The target is the probable U6 snRNA-associated Sm-like protein LSm6.

Target sequence: MTTTTTTSNTSNNSNAQFNFFKMCIGRPVVVKLNNGVEYRGILEVVDGNMNIVMEQTEEYLNGQLKTKYGDCFLRGNNVLYISAQPRK

Starting antibody Fv, numbered sequentially along its heavy chain (HC) and light chain (LC): VH: QVQLQQPGAELVKPGTSMKLSCKASGYTFTLENIHWVKQRPGQGLEWIGMIDPRHGFTKYNENFKSKATLTVDKSSSTAYMQFSSLTSEDSAVYYCVRFARHYPSSKIDEDYWGQGTTLTVSS VL: DIVLTQSPASLAVSLGQRATISCRASESLYEVVITFTHWYQQKPGQPPKLLIFRDTYLSSGIPVRFSGSGSRTDFTLTINPVEADDVATYYCHQSLFLIYTFGSGTKLEIK

Backbone model:
Amino acid sequence: MTTTTTTSNTSNNSNAQFNFFKMCIGRPVVVKLNNGVEYRGILEVVDGNMNIVMEQTEEYLNGQLKTKYGDCFLRGNNVLYISAQPRK
Amino acid sequence: QVQLQQPGAELVKPGTSMKLSCKASGYTFTLENIHWVKQRPGQGLEWIGMIDPRHGFTKYNENFKSKATLTVDKSSSTAYMQFSSLTSEDSAVYYCVRFARHYPSSKIDEDYWGQGTTLTVSS
Amino acid sequence: DIVLTQSPASLAVSLGQRATISCRASESLYEVVITFTHWYQQKPGQPPKLLIFRDTYLSSGIPVRFSGSGSRTDFTLTINPVEADDVATYYCHQSLFLIYTFGSGTKLEIK
């Protein structure tokens, strides 16, 4: 499953976006930050402010693994989007 | 059955280098990180570092970066910790560990600890 | 690195009484309803054994007289009632950002 967040300012779109994130709990995701860095790992928590807890987290830049963080917390204000991780 | 097997004891002279082994069995070696923990007699636990067996990626406690080098041999499912220049302060029990992953979305896995190698550095 | 400060260093408790062990982290270990603090028990000559993961969840086979609580930087292990089998050293542990640390340990003794 591959999906990105949609742009919307209606309550139905906000609910749909959050429901998508809830469906991804326990599954591999990519979290893209505003600064262009990607975090790949298993999504464990997402809240209404896009604060995120992930496990087995790896930091990628330009498709290249840069480091590993394991258990990782990301502040929602830095998150650009969350998408399902492609199967490999 | 997941097991991490370590030699029980090693006796070495100061100033030498030494490689401790940790042989894993009962799971796919490349799927989980191996961690190392030091414990001096009557003292607490000190995390040394970890290695990801897939690519050899490592992270270290800053206090151990100049003392220890972590490696793996994927063909034998064995993790190693190499010491630089041993001193009496390195006398301790050294554990290899596969830590559980602790999240509500998955079944709780268990920790698997080696039995520890007692390293004695004696002049 | 996140420093874990454990107190007391040793504790003597009568059988049947409550023991309380504290762990303070130099940075918050509670984010988005997840805690990154764990508790271990270690008896002499044995590797540590996981008691409690993520502050409040009992590991498999651990009796309910062990419990954890806490928030942000302050975490507590409670043993109630204390039994003879509980003579051991107890460590708090944190797992955030793949740089692990342990508290200094608390030795529990009877009487």

All structures and binding effects described here are predicted by computation, and none has been measured in a laboratory.

The first mutant carries LC S95R, in CDR-L3, where the serine forms a hydrogen bond with target D71. Predicted affinity decreases sharply, and no reliable bound structure emerges. Arginine offers a complementary charge, but its length may be hard to accommodate in these surroundings, where HC Y103 also hydrogen-bonds to the same aspartate.

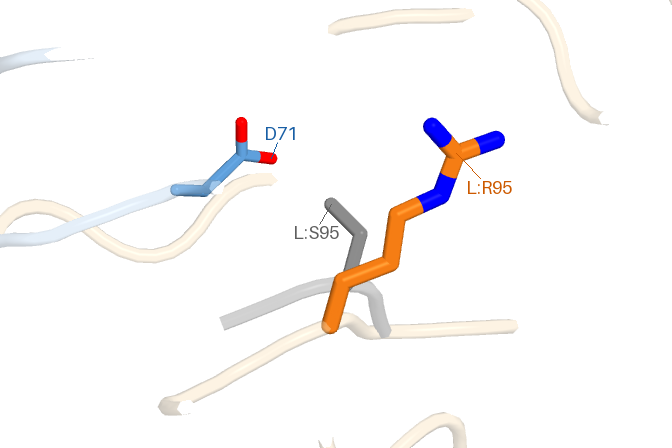
LC S95R is laid onto the starting pose near target D71, with the old side chain in gray, the new one in orange and the target in blue. Dashes in these pictures mark polar contacts in a single prediction; the text goes by what most predictions agree on, which may be fewer bonds.

LC L98I alters a CDR-L3 leucine that rests against target K68, Y69 and G70 and makes a backbone hydrogen bond with Y69. The mutant is predicted to bind more weakly, and its placement on the target is uncertain. Isoleucine is just as large but branches closer to the main chain, which could disturb that backbone pairing.

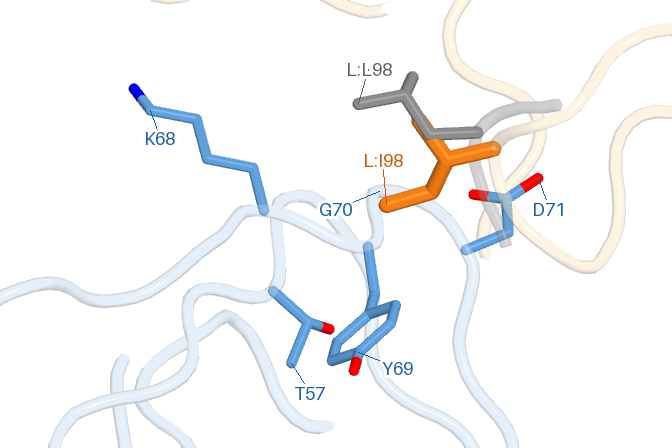
LC L98I is superimposed on the starting pose beside target K68, Y69 and G70.

In CDR-L1, LC F36T replaces a ring lying against target V53 and D71. This mutant comes out behind in the prediction, with no dependable model of the complex. Threonine is shorter and more polar, so it probably cannot cover the valine as phenylalanine does.

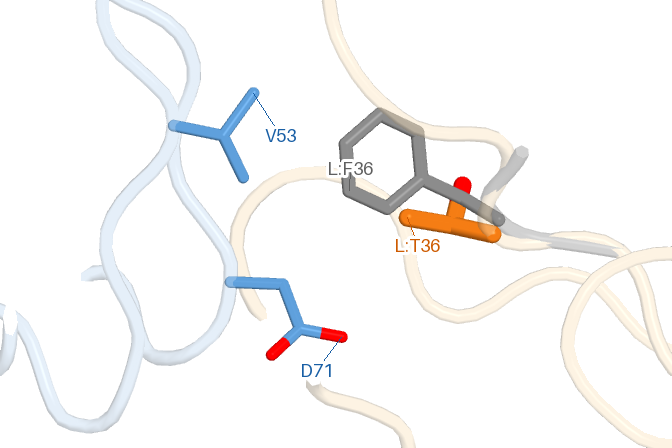
LC F36T is laid onto the starting pose with target V53 and D71.

LC F97M concerns a CDR-L3 residue that touches target Y69, C72 and F73 while its backbone hydrogen-bonds to that of D71. Predicted binding is much weaker, and the new contacts cannot be assigned with confidence. Methionine remains hydrophobic, but a flexible chain is likely a poor substitute for a flat ring among aromatic neighbors.

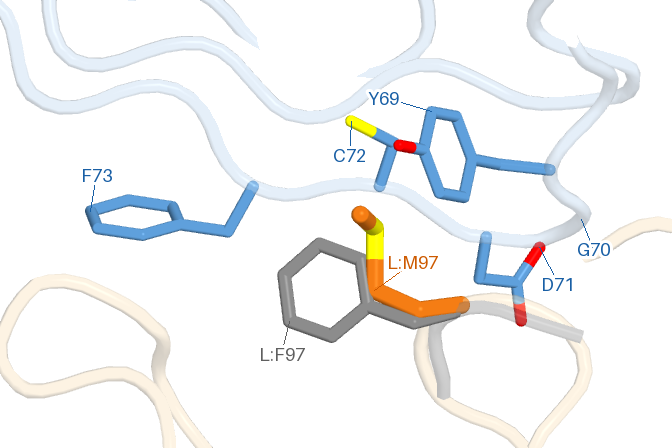
LC F97M is shown with target residues Y69 through F73.

LC L98F puts an aromatic ring in place of the leucine that lies along target K68 to G70. The result is expected to be a far weaker binder, and its binding geometry is unresolved. Together with the isoleucine mutant, this suggests that the site depends on leucine's shape as well as its hydrophobicity.

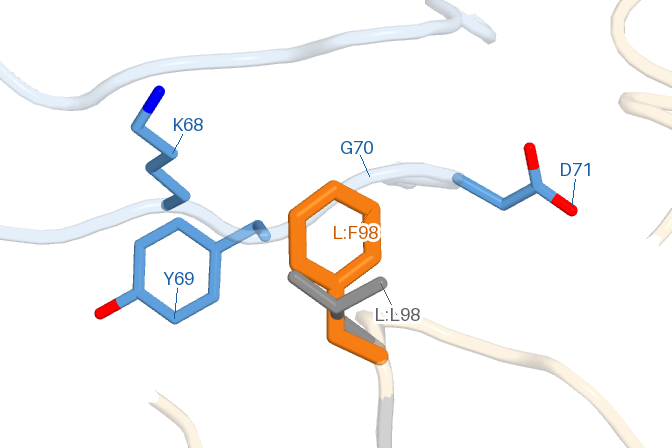
LC L98F is superimposed on the starting pose next to target K68, Y69 and G70.

HC D52G removes a CDR-H2 aspartate that lies against target K68 and forms a salt bridge with it, while also sitting near the like-charged target E58. Predicted affinity decreases steeply, with no trustworthy complex to inspect. The attraction to the lysine probably outweighs any repulsion from the glutamate, and glycine may also loosen the loop.

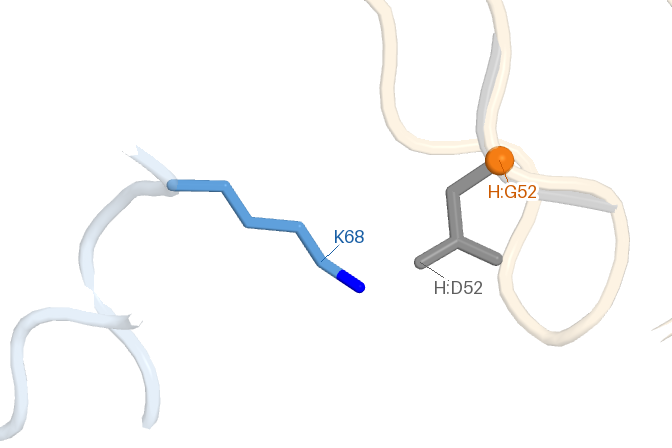
HC D52G is laid onto the starting pose beside target K68.

In CDR-H3, HC R101Y exchanges an arginine that both touches and hydrogen-bonds to target Q56. The mutant comes out far behind in the prediction and has no well-defined binding mode. Tyrosine can also donate a hydrogen bond, but it may lack the reach and flexibility needed here, and it gives up a positive charge near acidic target residues.

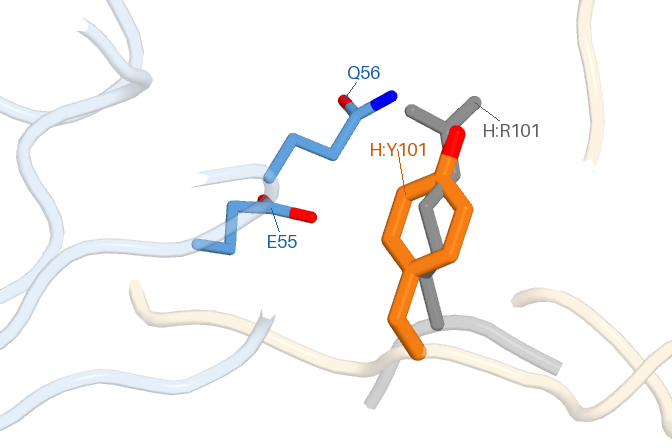
HC R101Y is superimposed on the starting pose with target E55 and Q56.

LC L98Q introduces an amide where leucine meets target K68, Y69 and G70. This mutant is predicted to bind much more weakly, and the model cannot place it reliably. Although similar in size, glutamine presumably fails to supply the compact nonpolar contact that supports the backbone pairing with target Y69.

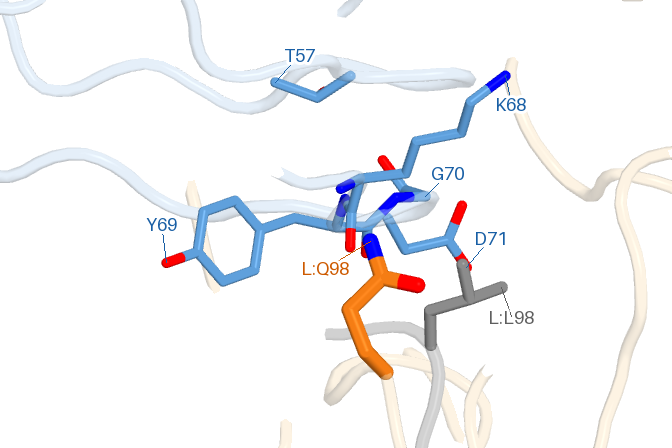
LC L98Q is laid onto the starting pose near target K68, Y69 and G70.

HC Y103F deletes the hydroxyl from a CDR-H3 tyrosine that contacts target E44, E55 and D71 and hydrogen-bonds to D71. Predicted affinity increases, and the mutant replaces the starting design as the current lead. The ring stays against target E44 and E55, leaves D71 and now meets V53.

Elsewhere, LC F97 gains a backbone hydrogen bond with target Y69, LC F36 reaches target F73, and LC L96 reaches target C72. HC D52 is no longer close to target E58, while LC E31 and LC V32 lose touch with target F73 and V45, respectively. Dropping the hydroxyl may let the ring settle on the nonpolar valine, a gain that apparently outweighs the lost hydrogen bond.

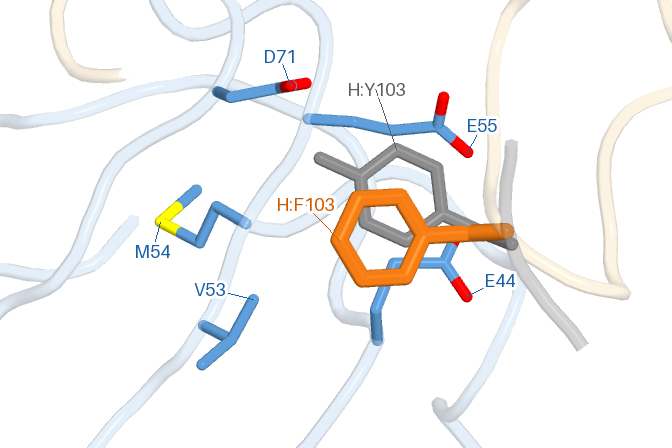
HC Y103F is shown with target E44, V53, E55 and D71.

LC L98Q is now made in the lead containing HC Y103F, where the leucine touches target K68 and Y69 and keeps its backbone bond to Y69. Predicted binding is far weaker than for the current lead. The antibody shifts on the target, and the glutamine makes no lasting contact.

HC R101 acquires salt bridges with target E55 and D71, and LC F36 meets target V45. However, HC D52, HC F57 and HC K59 each lose an interaction with target K68. The leucine thus seems to help anchor both chains on this strand, and the new charge pairs do not appear to compensate.

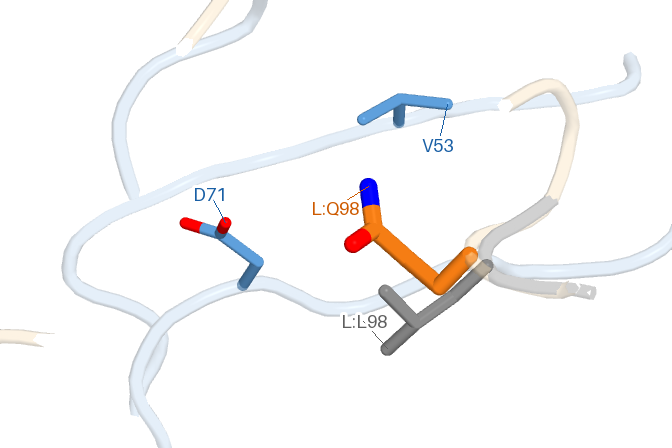
LC L98Q is shown with target V53 and D71, with the earlier binder laid onto the new pose.

HC D52Y places a large neutral ring where the aspartate touches target K68 and pairs with its charge. Against the current lead, predicted affinity decreases greatly, and the bound arrangement is in doubt. Since both glycine and tyrosine fare poorly, the missing negative charge is the simplest shared explanation.

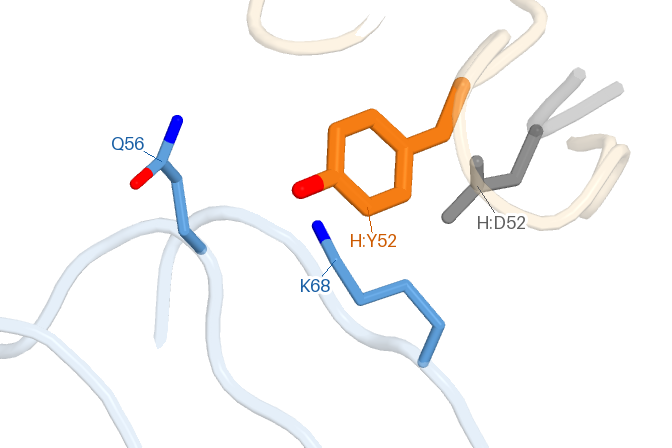
HC D52Y is shown with target Q56 and K68.

LC L29D changes a CDR-L1 leucine that makes no consistent contact with the target. The mutant is expected to be a much weaker binder, and no convincing complex is obtained. Interface contacts do not explain this. The leucine may support the loop from within, a role that a charged residue would fill poorly.

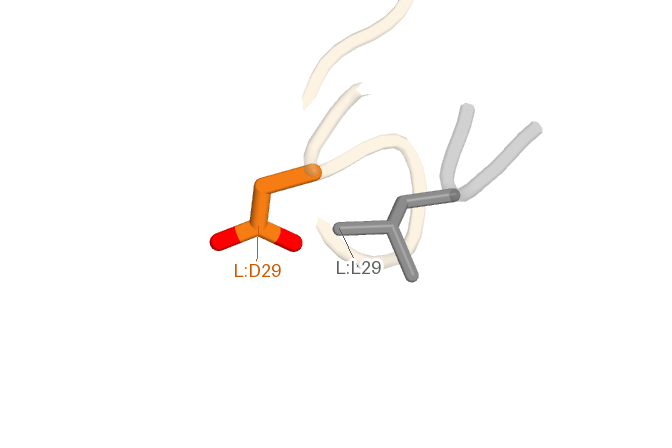
LC L29D is laid onto the lead's pose, with no target residue near enough to be drawn.

In CDR-H2, HC F57R replaces a ring resting on target T67 and K68. It comes out far behind the current lead in the prediction, without a reliable bound position. Arginine probably sacrifices the broad nonpolar contact and may also be repelled by the lysine.

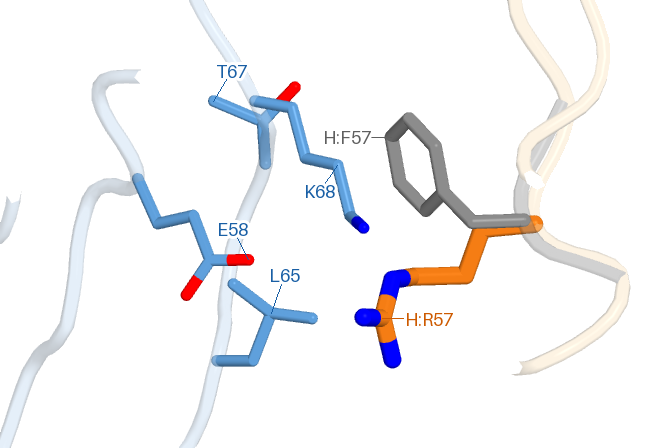
HC F57R is superimposed on the lead's pose among target E58, L65, T67 and K68.

LC E31Y substitutes a CDR-L1 glutamate whose one contact in the current lead is a salt bridge with target R75. The mutant is predicted to bind more tightly and becomes the current lead, retaining HC Y103F. The tyrosine lies against target F73, and neighboring LC V32 gains contacts with target V45 and D47.

In exchange, the salt bridge disappears, LC F36 and LC L96 leave target F73 and C72, and HC H55 loses a hydrogen bond to target K68. HC D52 is again near target E58. Contact between aromatic rings may be worth more here than a charge pair with a loop residue, where water can compete.

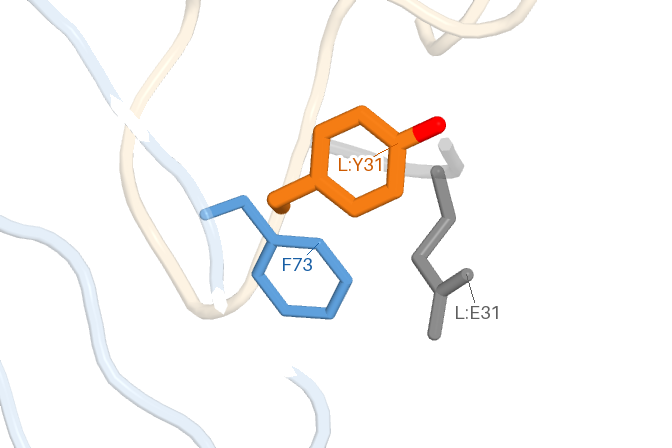
LC E31Y is shown with target F73, with the earlier binder laid onto the new pose.

LC S95R is next made in the lead carrying HC Y103F and LC E31Y, in which the serine still hydrogen-bonds to target D71. Predicted affinity increases, and this mutant becomes the current lead. The arginine only grazes target D71, so a new salt bridge cannot be credited. HC H55 regains its hydrogen bond to target K68, while LC V33 and LC F36 lose contacts with target V45 and D71, respectively.

These contacts do not readily explain the gain. The same change is strongly unfavorable in the starting design, so its effect evidently depends on its context. Removing the HC Y103 hydroxyl may have eased crowding around target D71, but no mutant separates that influence from the effect of LC E31Y.

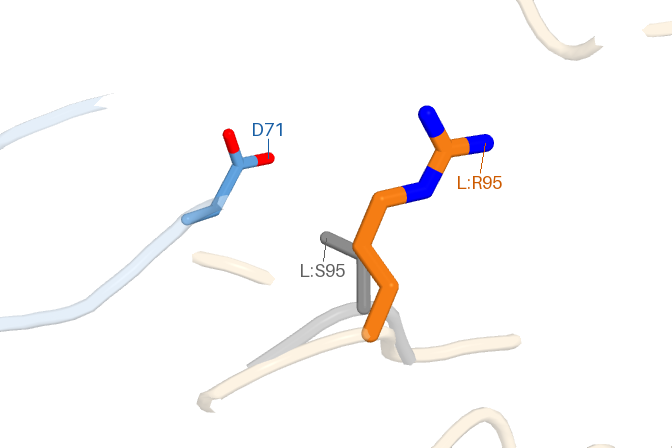
LC S95R is shown beside target D71.

The best design overall combines HC Y103F, LC E31Y and LC S95R. Its interface is modelled with confidence, and it is expected to be a much stronger binder than the starting antibody.

Final sequence: VH: QVQLQQPGAELVKPGTSMKLSCKASGYTFTLENIHWVKQRPGQGLEWIGMIDPRHGFTKYNENFKSKATLTVDKSSSTAYMQFSSLTSEDSAVYYCVRFARHFPSSKIDEDYWGQGTTLTVSS VL: DIVLTQSPASLAVSLGQRATISCRASESLYYVVITFTHWYQQKPGQPPKLLIFRDTYLSSGIPVRFSGSGSRTDFTLTINPVEADDVATYYCHQRLFLIYTFGSGTKLEIK

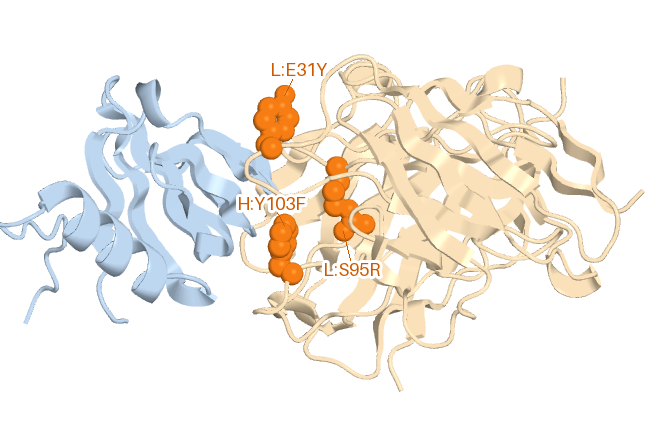
The whole final complex has the target in pale blue and the binder in pale orange, with orange spheres marking HC Y103F, LC E31Y and LC S95R.

For this target, the predictions favor a binder that holds the stretch from K68 to F73 with both backbone bonds and well-fitted side chains. LC F97 and LC L98 supply the backbone pairing, with phenylalanine preferred at the first position and leucine at the second. Target K68 is best met by the negative charge of HC D52 and the ring of HC F57, supported by hydrogen bonds from HC H55 and HC K59. Target Q56 suits the long hydrogen-bond donor HC R101.

The predictions also favor nonpolar cover for target V45 and V53, provided by LC V32 and LC I34, with the rings of LC F36 and HC F103 closing over V53. An aromatic residue at LC position 31 suits target F73. Arginine at LC position 95 is favored only in the design that already carries the other two changes. The changes to avoid are those that remove the charge partner of target K68 or put a positive charge in place of the ring beside it, reshape LC L98, strip the rings from LC F36 or LC F97, trade HC R101 for tyrosine, or put an acid at LC L29.